# Reading a nanobody interface with a DUF2521 family protein

The starting design is a 126-residue nanobody (VHH) modelled against helices of a DUF2521 family protein from Ammoniphilus, possibly a single domain of it. Structures and outcomes here all come from computation, and none is a laboratory measurement.

Target: MEDNIVSFEKLAVDRHEALQKKALYGIDSQELNKYYEAVVKDTIEHFSFLQKYLAEEFLGDTVIDCFTMGIKASKLRLDGKSVEDIEYVYSHDLQESLAQLSQRHQLYQFLRELDVYSLSMMAEDLGGKWFRKGILYGEKQRKMRLM

Starting nanobody: QVQLVESGGGLVQPGGSLRLSCAASGSNFSDNDMGWYRQAPGKQRELVAHISSGGSTDYADSVKGRFTISRDNAKNTVYLQMNSLKPEDTAVYYCNEFEIVYSSGGGKFPLPSPSWGQGTQVTVSS

Folding the sequences together gives this model.
Amino acid sequence: MEDNIVSFEKLAVDRHEALQKKALYGIDSQELNKYYEAVVKDTIEHFSFLQKYLAEEFLGDTVIDCFTMGIKASKLRLDGKSVEDIEYVYSHDLQESLAQLSQRHQLYQFLRELDVYSLSMMAEDLGGKWFRKGILYGEKQRKMRLM
Amino acid sequence: QVQLVESGGGLVQPGGSLRLSCAASGSNFSDNDMGWYRQAPGKQRELVAHISSGGSTDYADSVKGRFTISRDNAKNTVYLQMNSLKPEDTAVYYCNEFEIVYSSGGGKFPLPSPSWGQGTQVTVSS
């Protein structure tokens, strides 16, 4: 249990954690597993056991972060912005998230460079798809509250 | 943004050779990493060769020793020399570039260009 003193930094962290928990309820595990079986499994087949674990953790965090960001961005849908416009506005934030995750998971330390590049293609595709799904999920949740 | 045009594919017998070219335009080519990919029918696109902006190279195990990637920054062109071709090499071949992005905390990640060319068909048949 964290201490009883609230700071600006703690308040910002608490809001971020709440968004991530909301994302977990909105992510369809069956849909994610279909993507894994169709795209990820064959791509990382040659990875060692530890490298597969690393790749799966990195991609999982990519899904959570991008879907969460999509929920946050869905506010712009109520302002009339298209999904495409929102994707453009958030492109830098998505890239920043992937670079931060790469460092956190130490991808370049544990994977040869070619394998980081193969993983990056999956992360960009997966992240974009789940960002869009996050926008749609967030829009639906916000509209239900306005009804 | 970036336009990529692949060429040099064709029909070749097993054991033969082909040299693919990829002309890039609309980019700062010399600063970007480049890769060659292939996609066989019913399969996913796979990265087979990579060359950094600094010239270092890496290859998928299935092509190492047979394929050589190179670049000519003056011509904004990347090449794939393919030797000892096998029927398993039959695919449409694509090039793409990667932009290295950095986080504010010093992390880095290669992002593929969203733009792809039409590719060039390589068919290896006996």

Numbering is sequential along each chain, rather than following an antibody scheme.

The nanobody's long CDR3 lies across the target's helices, with F109 among target F58, L98, A99, S102, L107, S120 and A123. Beside it, CDR1, CDR2 and framework residues meet target E113, L114, Y117 and M121, while framework D61 forms a salt bridge with R112 in a target loop.

Every change is made in the nanobody. Each mutant is built from and compared with the reference, the best design so far, which is initially the starting design.

## G106S

Problem: What happens when this CDR3 glycine becomes serine?

Solution: G106S is strongly disfavored by the calculation. G106 only grazes target Q103, yet the mutant cannot be placed reliably on the target. The loop may depend on a backbone shape that glycine adopts most easily.

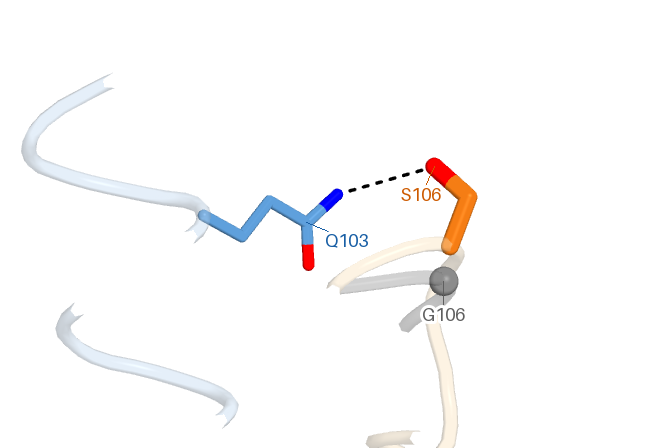
G106S near target Q103, with the old residue in gray, the new one in orange and target residues in blue. Only one of the repeated predictions is pictured each time, with dashes for its possible hydrogen bonds; the description keeps to bonds found in a majority of the models.

## S104L

Problem: How does leucine fare in place of this CDR3 serine?

Solution: Predicted affinity decreases. Leucine keeps the backbone hydrogen bond to target E96 but cannot make serine's side-chain bond. Nanobody F109 also loses contact with target F58, S102 and L107, suggesting that the added bulk shifts the loop.

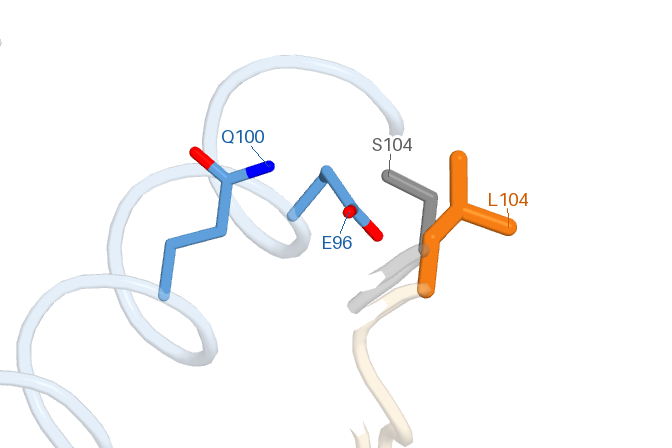
S104L with target E96 and Q100.

## L111E

Problem: What does glutamate do at CDR3 position 111?

Solution: L111E is computed to be highly unfavorable. The original leucine rests against target Q95, whereas the mutant has no dependable binding arrangement. A charge is probably costly where a nonpolar side chain sat against the helix.

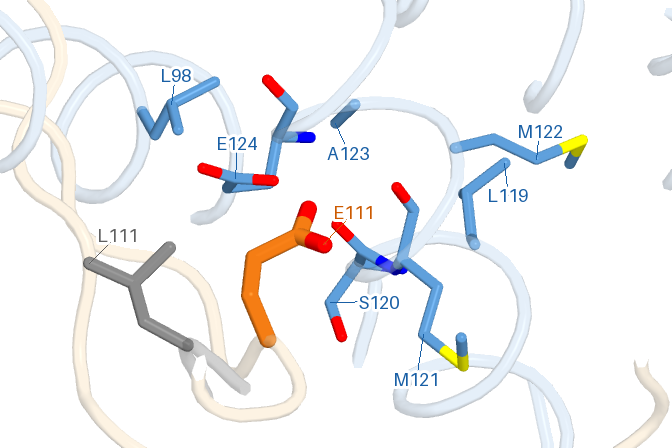
L111E, overlaid on the reference pose, with target L98 and L119 through E124.

## V101T

Problem: What follows from giving this CDR3 position a hydroxyl group?

Solution: The calculation disfavors V101T. Threonine keeps valine's contact with target Q95 and adds a hydrogen bond to it, while nanobody L111 reaches target S120. However, nanobody D33 loses its packing with target Y117, and F109 slips from target F58 and S102. These losses may outweigh the gains.

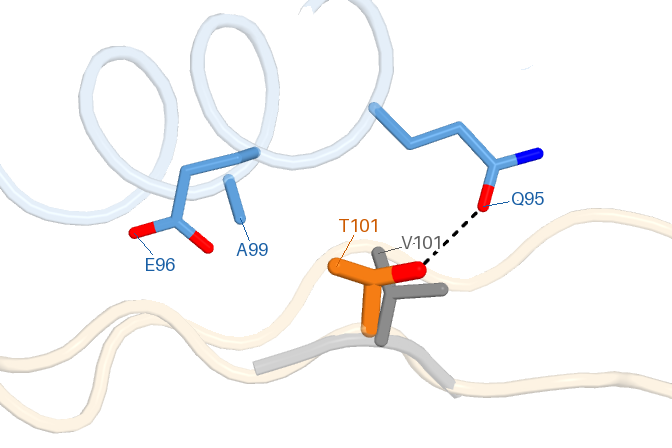
V101T with target Q95, E96 and A99.

## S103Y

Problem: How does an aromatic ring fare at CDR3 position 103?

Solution: Predicted affinity decreases sharply. Serine lies against target A99 and Q100, but with tyrosine the complex becomes uncertain. The broad, rigid ring may be hard to fit against this helix.

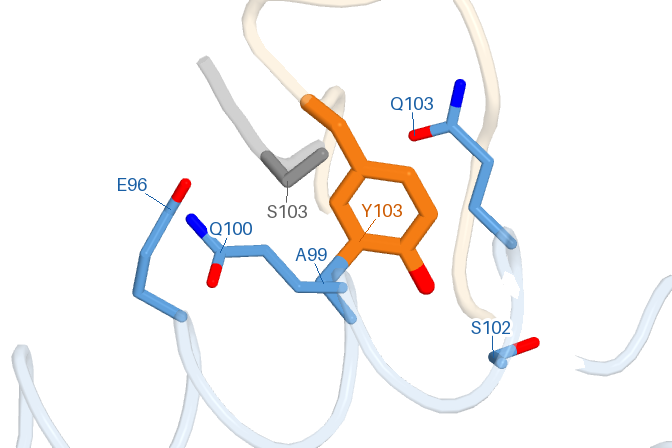
S103Y with target E96, A99, Q100, S102 and Q103.

## L111D

Problem: What is the effect of aspartate at position 111?

Solution: This change is strongly disfavored by the calculation. As with glutamate, replacing the leucine beside target Q95 leaves no trustworthy model of the complex. Since acids of both lengths behave alike, charge or lost nonpolar surface is a likelier cause than reach.

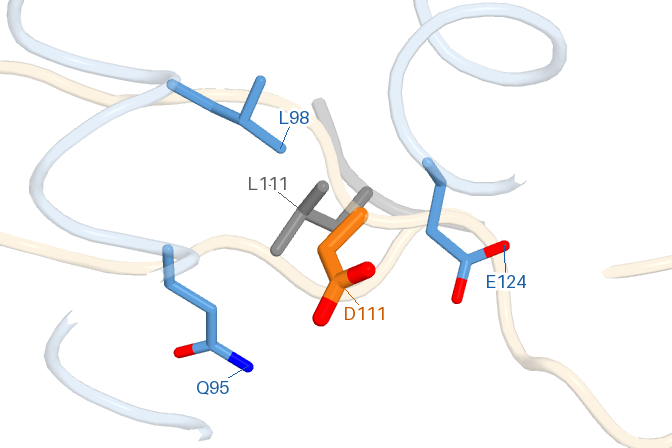
L111D, overlaid on the reference pose, with target Q95, L98 and E124.

## L111I

Problem: How does leucine's isomer compare at the same position?

Solution: Predicted affinity increases, and L111I becomes the reference. Isoleucine still rests against target Q95, and nanobody P110 loses its contact with target Y108, so the contacts do not explain the gain. Branching closer to the backbone may steady the loop while keeping the position nonpolar.

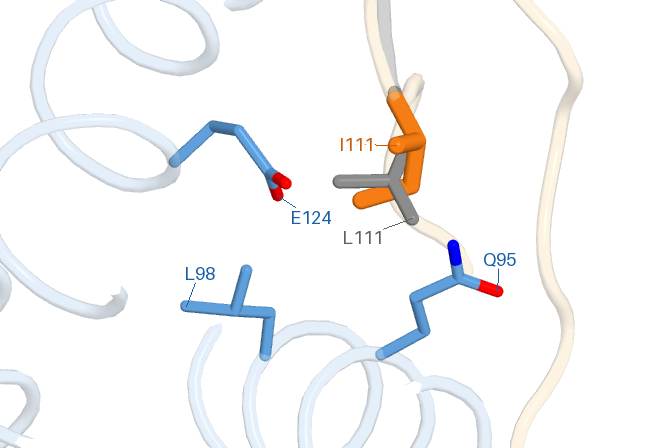
L111I with target Q95, L98 and E124.

## S103E

Problem: What happens with glutamate at CDR3 position 103?

Solution: Predicted affinity is essentially unchanged, so serine stays. Glutamate lies against target A99 and Q100 just as serine does. Its flexible chain may let the charge point into water, finding room that tyrosine's ring could not.

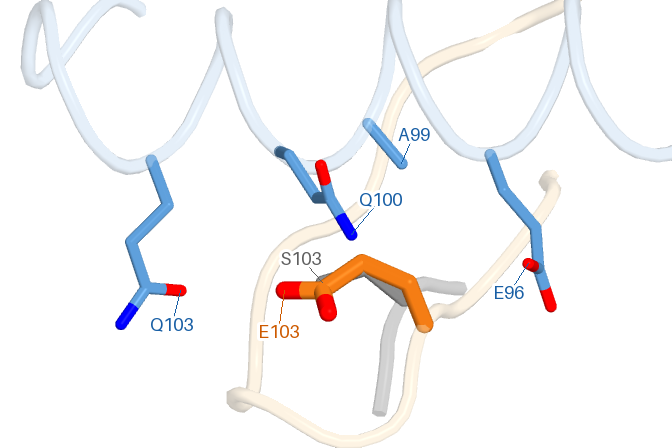
S103E with target E96, A99, Q100 and Q103.

## G106T

Problem: How does threonine fare at position 106 of CDR3?

Solution: G106T is computed to be very unfavorable. Threonine hydrogen-bonds to target Q103, nanobody K108 gains a salt bridge with target E113, and I111 reaches target E124. But K108 loses its backbone bond to target S102, F109 leaves target F58, and D33 loses its packing with target Y117. The loop appears to rearrange at a cost the new contacts do not repay.

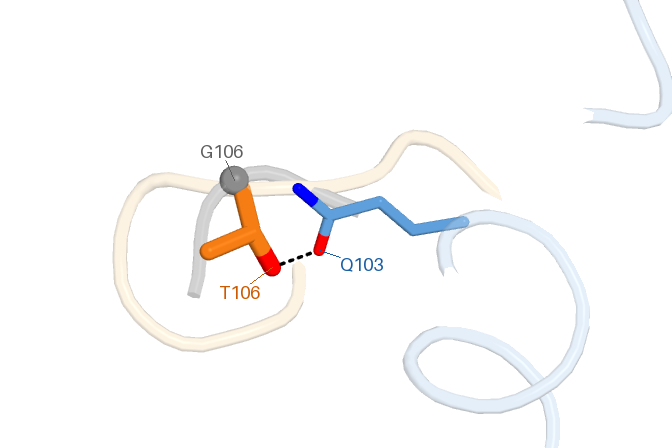
G106T with target Q103.

## P110S

Problem: What does exchanging this CDR3 proline for serine do?

Solution: Predicted affinity decreases steeply. Proline nestles against target V116, Y117 and S120, and its backbone hydrogen-bonds to S120. The serine mutant cannot be positioned with confidence, plausibly because it gives up both the ring's nonpolar surface and its restraint on the backbone.

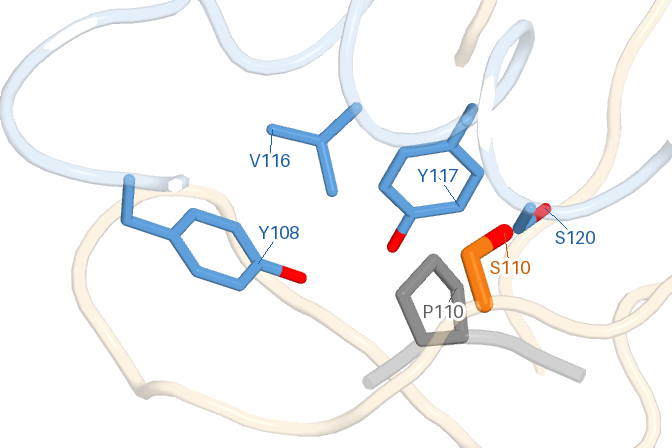
P110S, overlaid on the reference pose, with target Y108, V116, Y117 and S120.

## S104A

Problem: What follows from removing the hydroxyl at position 104?

Solution: The calculation is indifferent, and serine is kept. In the current reference, S104 bonds to target E96 only through its backbone, and alanine merely brushes that residue. The hydroxyl seems dispensable, which points to bulk as the trouble with leucine.

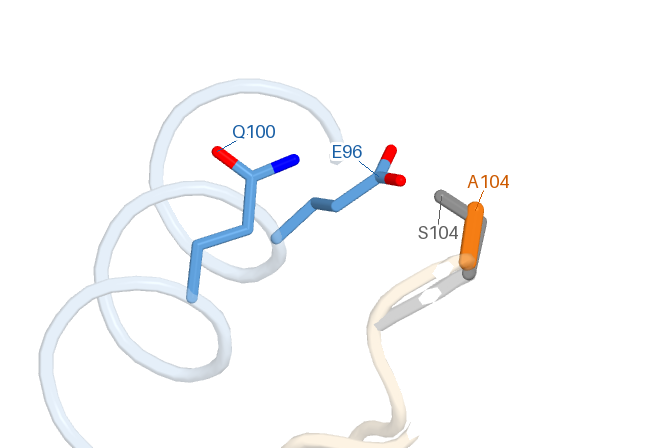
S104A with target E96 and Q100.

## D33Y

Problem: How does tyrosine compare with this CDR1 aspartate?

Solution: The calculation heavily disfavors D33Y. Tyrosine removes a negative charge near target E113 and still touches target Y117, but loses the hydrogen bond to it. Nanobody H50, D58 and I111 gain contacts with target L114, R112 and E124 respectively, while F109 parts from target F58, S102 and L107. The larger ring may tilt the nanobody and unseat CDR3.

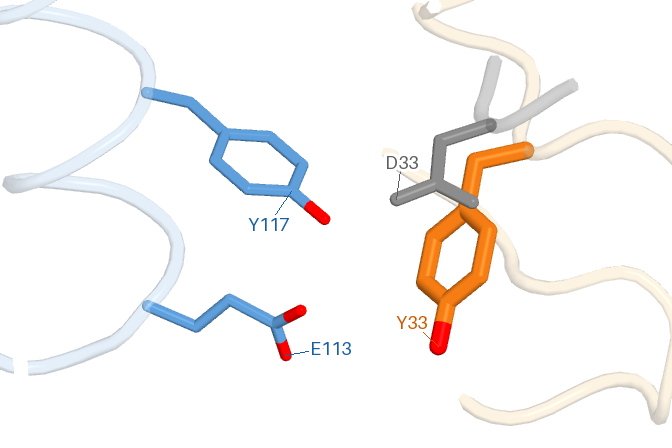
D33Y with target E113 and Y117.

## G106N

Problem: What is the effect of asparagine at position 106?

Solution: G106N is computed to be strongly unfavorable. Like glycine, asparagine only skims target Q103, and nanobody P112 loses contact with target S120. So small a difference hardly explains the outcome, and the cost may lie in the loop's shape.

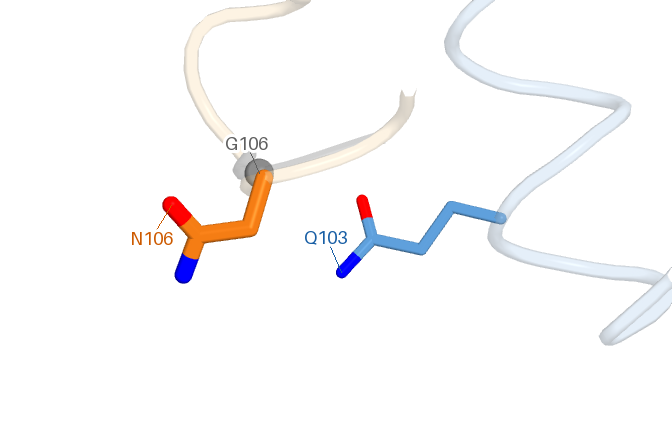
G106N with target Q103.

## H50K

Problem: What happens when this CDR2 histidine becomes lysine?

Solution: Predicted affinity increases greatly, and H50K joins L111I in the reference. Histidine touches only target Y117 in the preceding reference. Lysine lies along target E113, L114 and Y117 and forms a salt bridge with E113. Nanobody D58 also gains a salt bridge with target R112 and a hydrogen bond to the backbone of target L114. Lysine probably suits this site because its hydrocarbon stem covers nonpolar surface while its charged tip meets the acid.

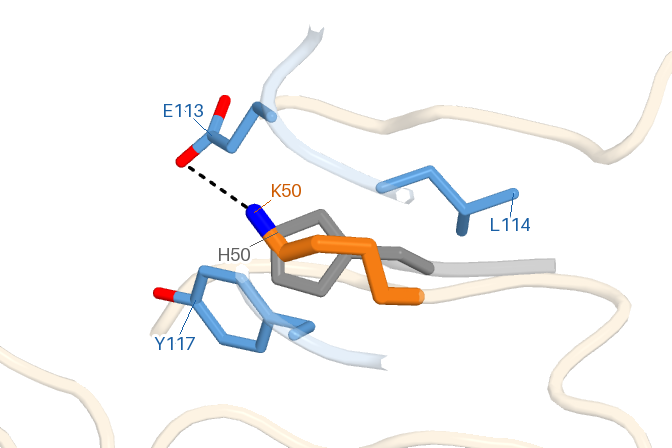
H50K with target E113, L114 and Y117.

## G106I

Problem: How does a nonpolar side chain fare at position 106?

Solution: Predicted affinity decreases by a wide margin. Isoleucine presses against target Q103, but neighboring G105 and G107 lose their backbone hydrogen bonds to it, and F109 loses target F58. Polar and nonpolar replacements alike are disfavored, suggesting that this turn needs glycine's freedom or its lack of a side chain.

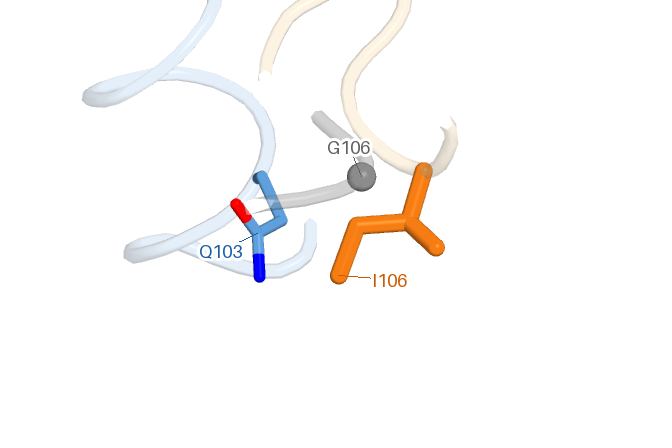
G106I with target Q103.

## Y59L

Problem: What does leucine do in place of this CDR2 tyrosine?

Solution: Y59L is computed to be about neutral and is not carried forward. Position 59 hydrogen-bonds to target R112 through its backbone, which leucine does equally well. Nanobody S104 regains its backbone bond to target E96, with no evident benefit.

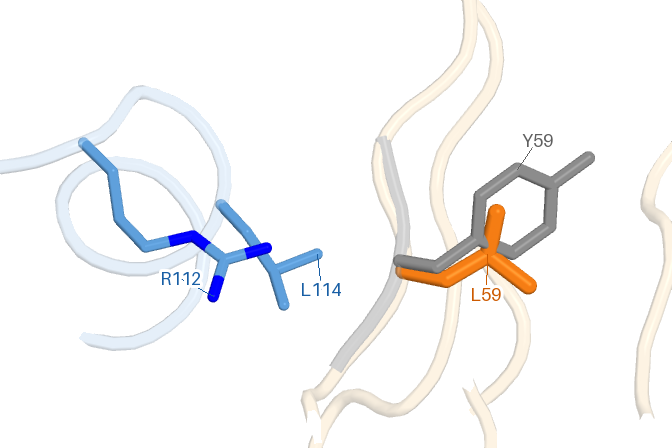
Y59L with target R112 and L114.

## Y59F

Problem: What follows from removing just that tyrosine's hydroxyl?

Solution: Predicted affinity holds steady, and tyrosine remains. Phenylalanine preserves the backbone bond to target R112, consistent with the side chain contributing little to this interface.

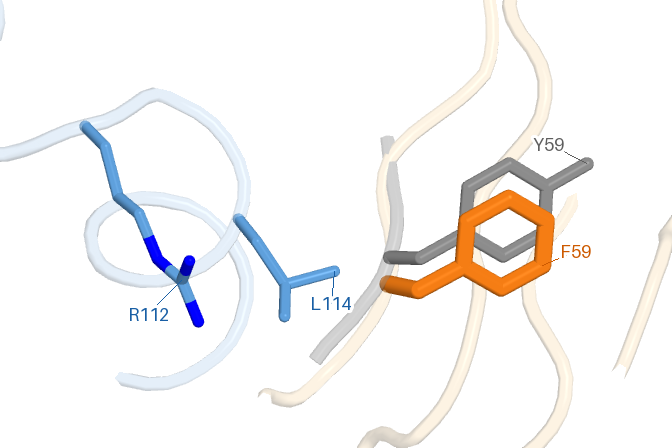
Y59F with target R112 and L114.

## D58E

Problem: How does a longer acid compare at CDR2 position 58?

Solution: The calculation shows no real preference, so aspartate stays. Glutamate keeps the packing with target L114 and the bond to its backbone, but loses the salt bridge with target R112 and comes against the like-charged target E113. Nanobody Y59 also loses its bond to R112. The added packing with E113 may compensate, though the contacts leave this unclear.

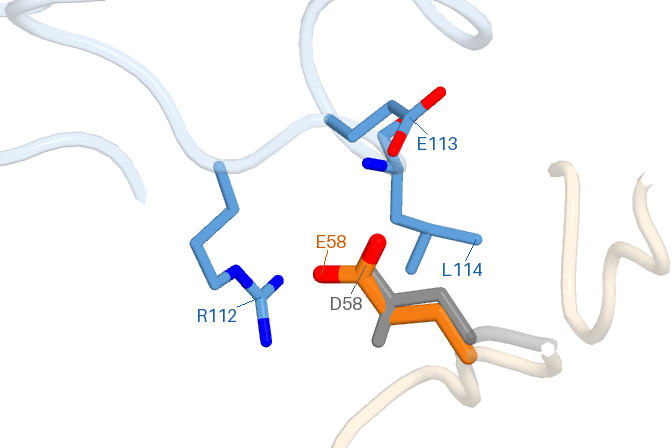
D58E with target R112, E113 and L114.

## The resulting design

The best design is H50K+L111I. The calculation favors it strongly over the starting nanobody and models its interface with confidence.

Final nanobody: QVQLVESGGGLVQPGGSLRLSCAASGSNFSDNDMGWYRQAPGKQRELVAKISSGGSTDYADSVKGRFTISRDNAKNTVYLQMNSLKPEDTAVYYCNEFEIVYSSGGGKFPIPSPSWGQGTQVTVSS

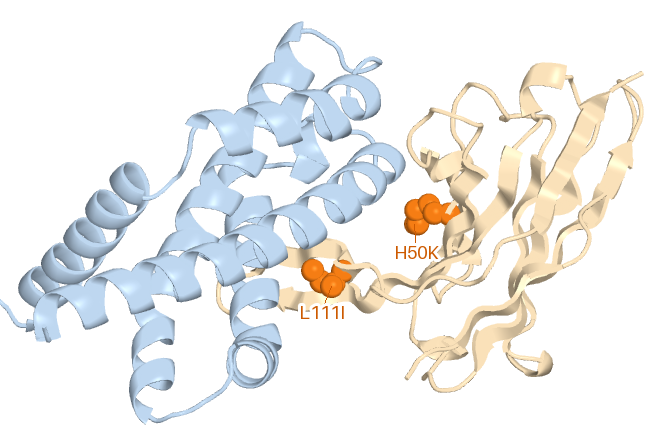
The whole final complex, with the target in pale blue, the nanobody in pale orange and the H50K and L111I side chains as orange spheres.

## What the predictions favor against this target

On the helical face, the predictions favor a well-seated CDR3. Nanobody F109 fills the largely nonpolar patch around target F58, L98 and L107. It is never changed itself, but several disfavored mutants loosen its contacts. Proline is preferred to serine at 110, against target V116, Y117 and S120. Beside target Q95, nonpolar branched side chains do best: valine at 101 and isoleucine at 111. Glycine is favored at 106, between the backbone bonds that G105 and G107 make to target Q103.

Around target R112 to Y117, the predictions favor complementary charge combined with packing. Nanobody K50 pairs with target E113 and gives the largest computed gain, D58 and D61 pair with target R112, and D33 hydrogen-bonds to target Y117. Framework Y37, L47 and W116, also left unchanged, cover target L114, Y117 and M121.

There is latitude for leucine or phenylalanine at nanobody position 59, glutamate at 58 or 103, and alanine at 104. The calculation argues against acids at 111, tyrosine at 33 or 103, leucine at 104, threonine at 101 and every replacement tried at 106. A new hydrogen bond or salt bridge is not enough to raise predicted affinity in these mutants when CDR3 also loses its seat.